Engineer: A tyrosine on a strand, near two lysines, marks this site on cytosine deaminase from Neptunomonas.

The target is: MEFDELIKLVKEYQINPQFRDEEAGFRCCELALAALQSGNYGVGAVLLDADGQVLVEEKNVVFSTQFCSSAHAEMRVLDQYEAYFIKEHPPALLKLVVSLEPCPMCLSRILLSGIGVVKYLVEDAAGGMVSHMSRMPPAWQNLASLQSFYHAHVSSELRQLAKKLSQHNLVYLRAALLQQRGSDA

The starting minibinder, 66 residues long, is: SKNIFSLEEQFKILDKNLDPDDAEHYKKILKYELENEGPEAEMKFFILVFKHHDKKVYKYLIKIYQ

Analyst: Every structure and binding effect we discuss is computed, not measured.

Engineer: What does leucine in place of the binder's Phe5 do?

Analyst: Phe5 sits in a loop with no lasting target contact. The mutant outperforms in silico and becomes the working design. Leucine makes no lasting contact either. Binder His25 gains a hydrogen bond to target Ala92's backbone, and binder Phe45 meets target Leu93, so any effect is probably indirect.

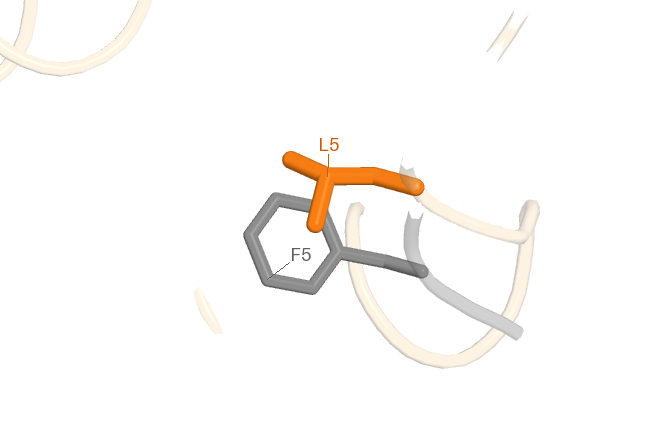
Leucine in place of Phe5, with old side chain gray and new orange; target residues, otherwise blue, are too distant to draw. Each close-up shows one of several predicted models, with close polar atoms joined by dashes; a bond that most other predictions lack is treated as absent in the text.

Engineer: And glutamate in place of Asp21, with tyrosine in place of Asp22?

Analyst: Both are in binder helix 2. Asp21 forms salt bridges with target Arg20 and Lys119 and a backbone hydrogen bond with Tyr150; Asp22 pairs with target Lys95. The calculation strongly disfavors this mutant. Glu21 picks up Lys95 and Tyr22 meets target Val117, but binder positions 21 and 24 lose their hydrogen bonds to Tyr150, a possible cause.

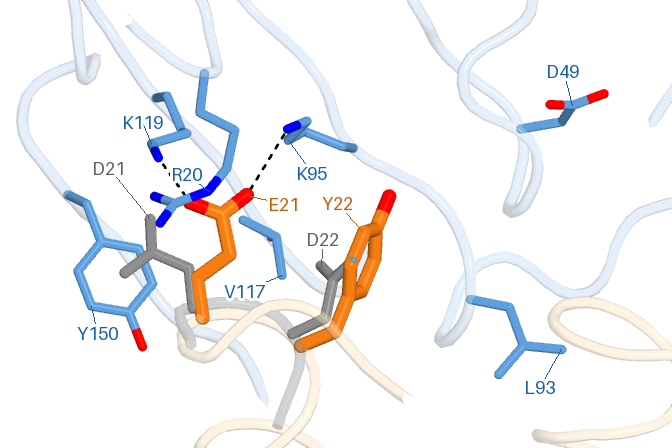
Glutamate in place of Asp21 and tyrosine in place of Asp22, near target Lys95, Val117 and Tyr150.

Engineer: Threonine in place of Asp21 and tyrosine in place of Lys28?

Analyst: Asp21 holds those salt bridges, while Lys28 hydrogen-bonds to target Ser148 and the Gln147 backbone. This mutant is far less likely to bind, by the model. It has no reliable placement, perhaps because two polar anchors go at once.

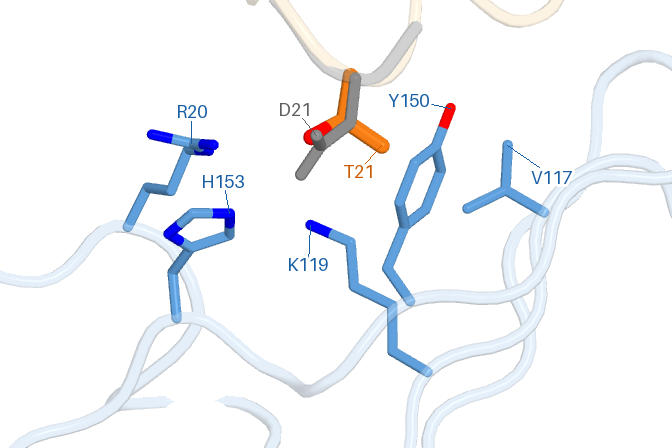
Threonine in place of Asp21, overlaid on the earlier pose near target Arg20, Lys119 and Tyr150.

Engineer: What about glutamine in place of Lys28 and threonine in place of Ile29?

Analyst: Beside Lys28 and its hydrogen bonds, Ile29 rests against target Leu146. The pair is predicted to diminish binding sharply. Gln28 keeps only the Ser148 bond, Thr29 loses hold, and binder Glu24 leaves target Tyr150. Any of these losses could matter.

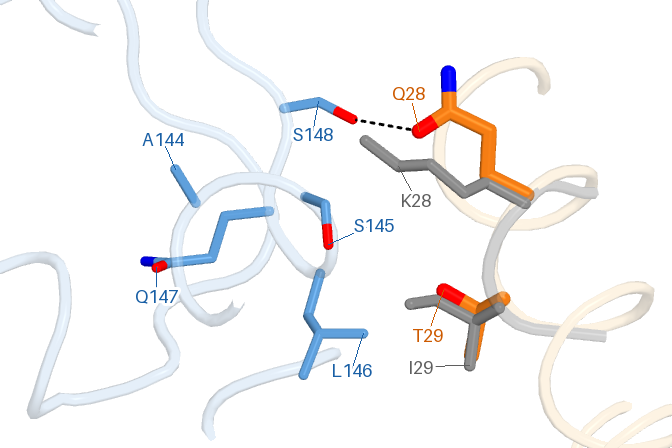
Glutamine in place of Lys28 and threonine in place of Ile29, near target Leu146, Gln147 and Ser148.

Engineer: Alanine in place of Pro20, plus valine in place of His53?

Analyst: Pro20 touches target Arg20; His53, in helix 3, touches target Ala50 and hydrogen-bonds to its backbone. The mutant underperforms in silico. Valine keeps the contact but cannot make that bond, Ala20 only grazes Arg20, and binder Ile29 leaves target Leu146. The losses may add up.

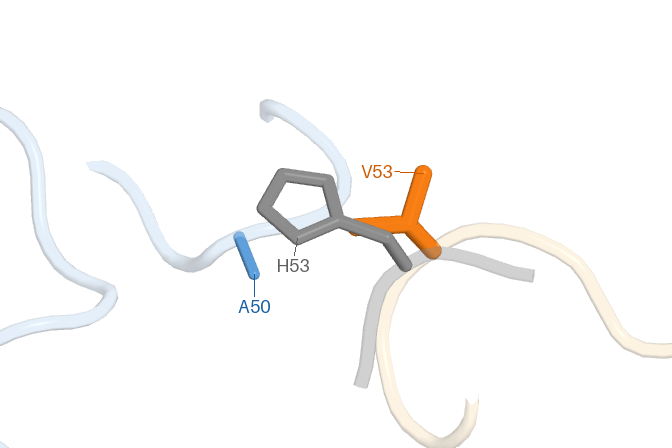
Valine in place of His53, beside target Ala50.

Engineer: How does valine in place of His25 fare?

Analyst: His25, in helix 2, lies against target Gly116, Val117, Gln147 and Ser148, hydrogen-bonding to Ser148 and the Ala92 and Gly116 backbones. The mutation is heavily disfavored by the calculation. No dependable pose emerges, possibly because valine's side chain cannot supply those bonds and nothing here compensates.

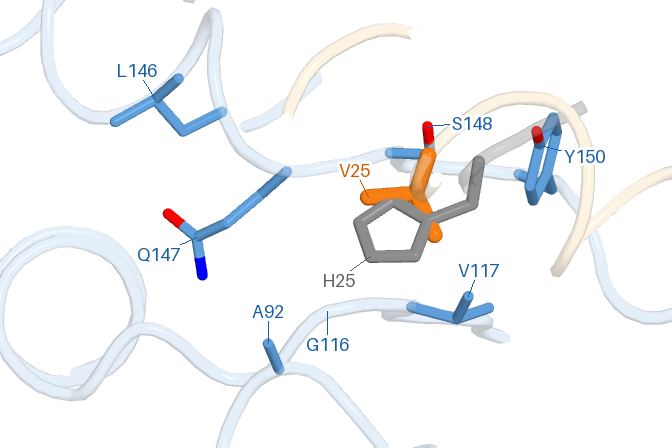
Valine in place of His25, near target Gly116, Gln147 and Ser148.

Engineer: And valine in place of His25 together with glutamate in place of Asp21?

Analyst: His25 has that same network, and Asp21 bridges target Arg20 and Lys119. The combination is predicted to boost binding, and both mutations enter the working design. Val25 fits against target Gly116, Gln147 and Ser148, while Glu21 keeps both bridges. Only glutamate separates this from the previous mutant, so its extra reach may let the helix settle around valine.

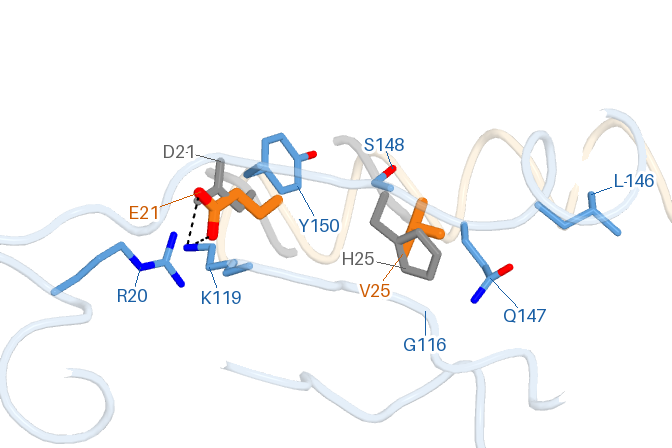
Valine in place of His25 and glutamate in place of Asp21, near target Arg20, Lys119 and Ser148.

Engineer: Isoleucine in place of Glu21 and methionine in place of Tyr26?

Analyst: Glu21 carries those bridges, and Tyr26 leans on target Leu93. By the model, this mutant is much less likely to bind. Its placement is uncertain; the lost charge is a plausible cause, though methionine may contribute.

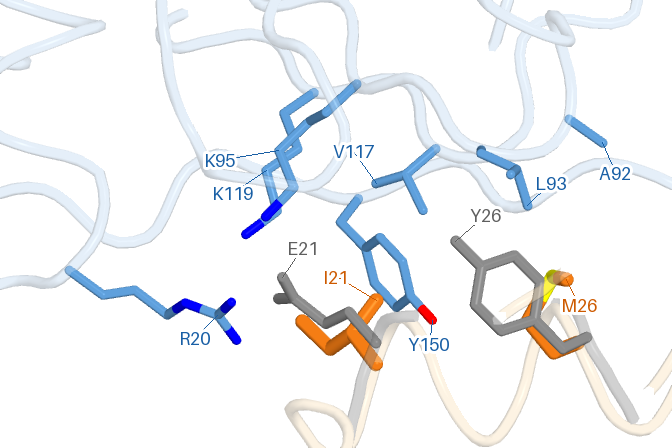
Isoleucine in place of Glu21 and methionine in place of Tyr26, overlaid on the earlier pose near target Leu93 and Lys119.

Engineer: Histidine in place of Glu24, with tyrosine in place of His52?

Analyst: Glu24 hydrogen-bonds to target Tyr150, and His52 contacts target Pro90 and Leu93. The calculation disfavors the pair. Tyr52 keeps those contacts and bonds to target Glu88's backbone, but His24 only brushes Tyr150, a loss that may outweigh the gain.

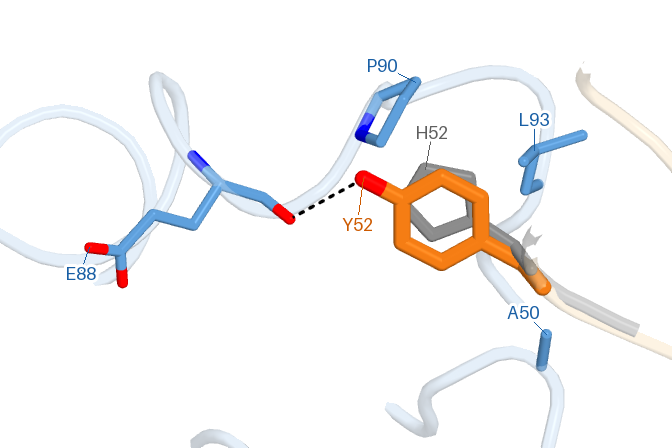
Tyrosine in place of His52, near target Glu88, Pro90 and Leu93.

Engineer: What of tyrosine in place of Asp22 and serine in place of Glu42?

Analyst: Asp22 now hardly reaches target Lys95 and Val117; Glu42, in helix 3, has no stable target contact. This mutant outperforms in silico and becomes the working design. Tyr22 covers Val117, binder Glu21 gains contact with Val117 and a backbone hydrogen bond to target Tyr150, and Ser42 stays off the interface. Tyrosine may suit now that Asp22 has no salt bridge to lose, but serine could share the credit.

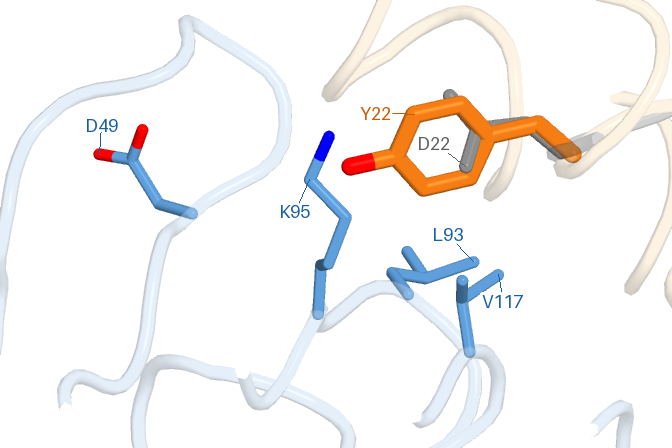
Tyrosine in place of Asp22, near target Lys95 and Val117.

Engineer: Leucine in place of Phe45?

Analyst: From helix 3, Phe45 presses on target Ala92 and Leu93. The mutation is predicted to diminish binding greatly, and no trustworthy pose remains. Leucine is hydrophobic too, but probably too small to replace the ring.

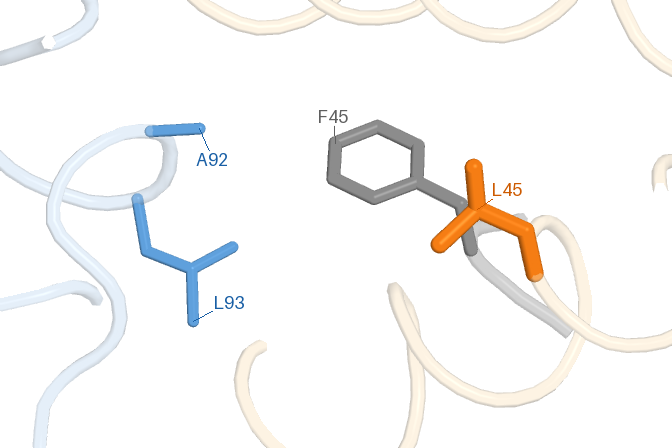
Leucine in place of Phe45, near target Ala92 and Leu93.

Engineer: Aspartate in place of Glu21 and arginine in place of Tyr22?

Analyst: Glu21 now bridges target Lys95 and Lys119, and both old residues touch target Val117. The mutant is less likely to bind, by the model. Asp21 trades Lys95 for target Arg20 and loses Tyr150; Arg22 bonds to the backbones of target Asp49 and Leu93. These polar contacts apparently fail to repay the lost packing.

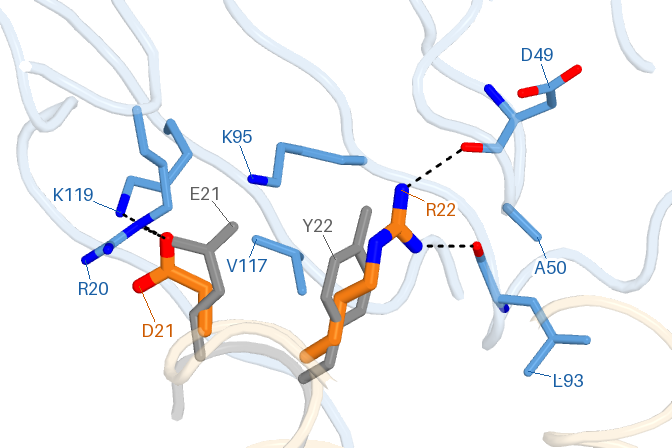
Aspartate in place of Glu21 and arginine in place of Tyr22, near target Arg20, Asp49 and Val117.

Engineer: Phenylalanine in place of Leu48?

Analyst: Leu48, in helix 3, touches target Pro90. This one underperforms in silico. The ring also reaches target Leu93, but binder Phe45 loses target Ala92 and Leu93, suggesting that the rings compete for space.

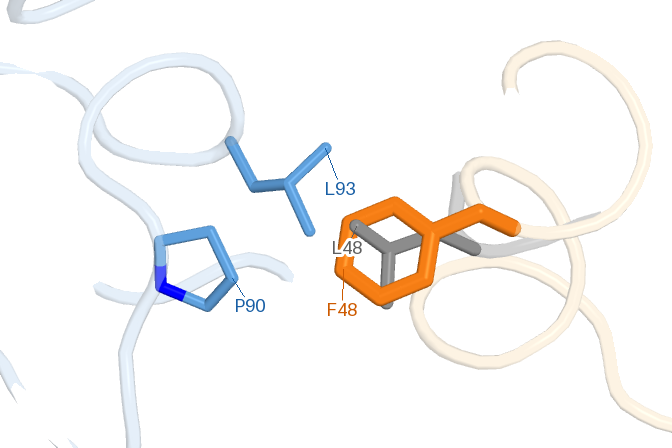
Phenylalanine in place of Leu48, near target Pro90 and Leu93.

Engineer: How about aspartate in place of Glu21 with alanine in place of Val25?

Analyst: Glu21 holds both target lysines, and Val25 sits against target Gly116, Gln147 and Ser148. Shortening both is disfavored by the calculation. Asp21 again swaps target Lys95 for Arg20, Ala25 only skims the surface, and binder Glu24 and Ile29 lose contacts, suggesting a looser helix 2.

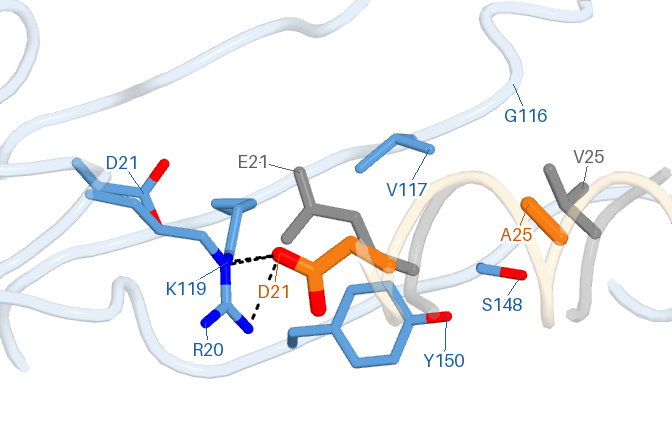
Aspartate in place of Glu21 and alanine in place of Val25, near target Arg20, Gly116 and Tyr150.

Engineer: Glutamate in place of Tyr22 and isoleucine in place of Val49?

Analyst: Tyr22 covers target Val117, while Val49 scarcely meets target Leu93. The mutant underperforms badly in silico. Ile49 remains marginal, Glu22 only grazes Val117, and binder Glu21 loses its bridge to target Lys95. Removing the ring may unsettle its neighbor.

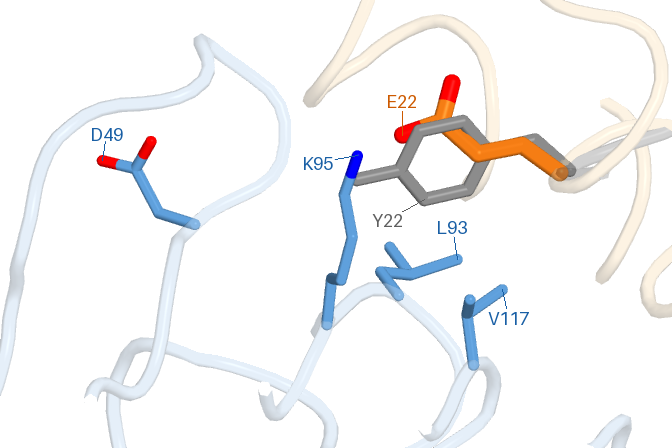
Glutamate in place of Tyr22, near target Lys95 and Val117.

Engineer: Asparagine in place of Val25 and tryptophan in place of His53?

Analyst: Val25 nestles by target Gly116, and His53 touches target Ala50. The model makes this mutant far less likely to bind. Without a credible pose, contacts cannot show whether polarity at 25 or bulk at 53 is responsible.

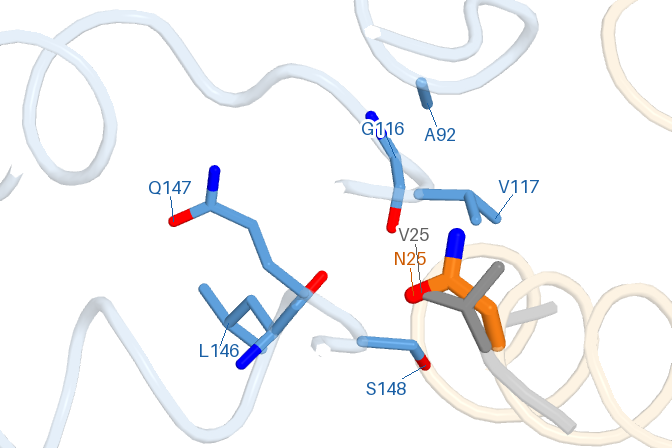
Asparagine in place of Val25, near target Gly116, Gln147 and Ser148.

Engineer: Which design comes out best?

Analyst: The one carrying Leu5, Glu21, Tyr22, Val25 and Ser42, which far outperforms the start in silico and has a confidently predicted interface.

Its sequence is: SKNILSLEEQFKILDKNLDPEYAEVYKKILKYELENEGPEASMKFFILVFKHHDKKVYKYLIKIYQ

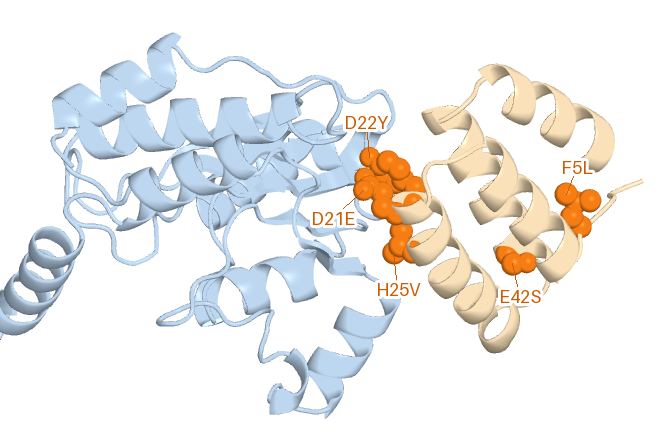
The final complex, target pale blue and binder pale orange, with side chains that differ from the start as orange spheres.

Engineer: So what does this target want from a binder?

Analyst: On helix 2, the predictions favor glutamate at 21, reaching target Lys95 and Lys119, tyrosine at 22 over target Val117, and valine at 25 against target Gly116, Gln147 and Ser148. These are favored in combination: valine without the glutamate fares poorly, as do glutamate and tyrosine beside His25. The predictions also favor keeping the hydrogen bonds from Glu24 to target Tyr150 and from Lys28 to target Gln147 and Ser148, with hydrophobic Ile29 on target Leu146.

On helix 3, they favor an aromatic ring at 45 against target Ala92 and Leu93, with leucine at 48 leaving it room. They argue against shrinking 45 or enlarging 48 and, less certainly because those mutations come in pairs, against an uncharged 21, a charged 22, or alanine or asparagine at 25.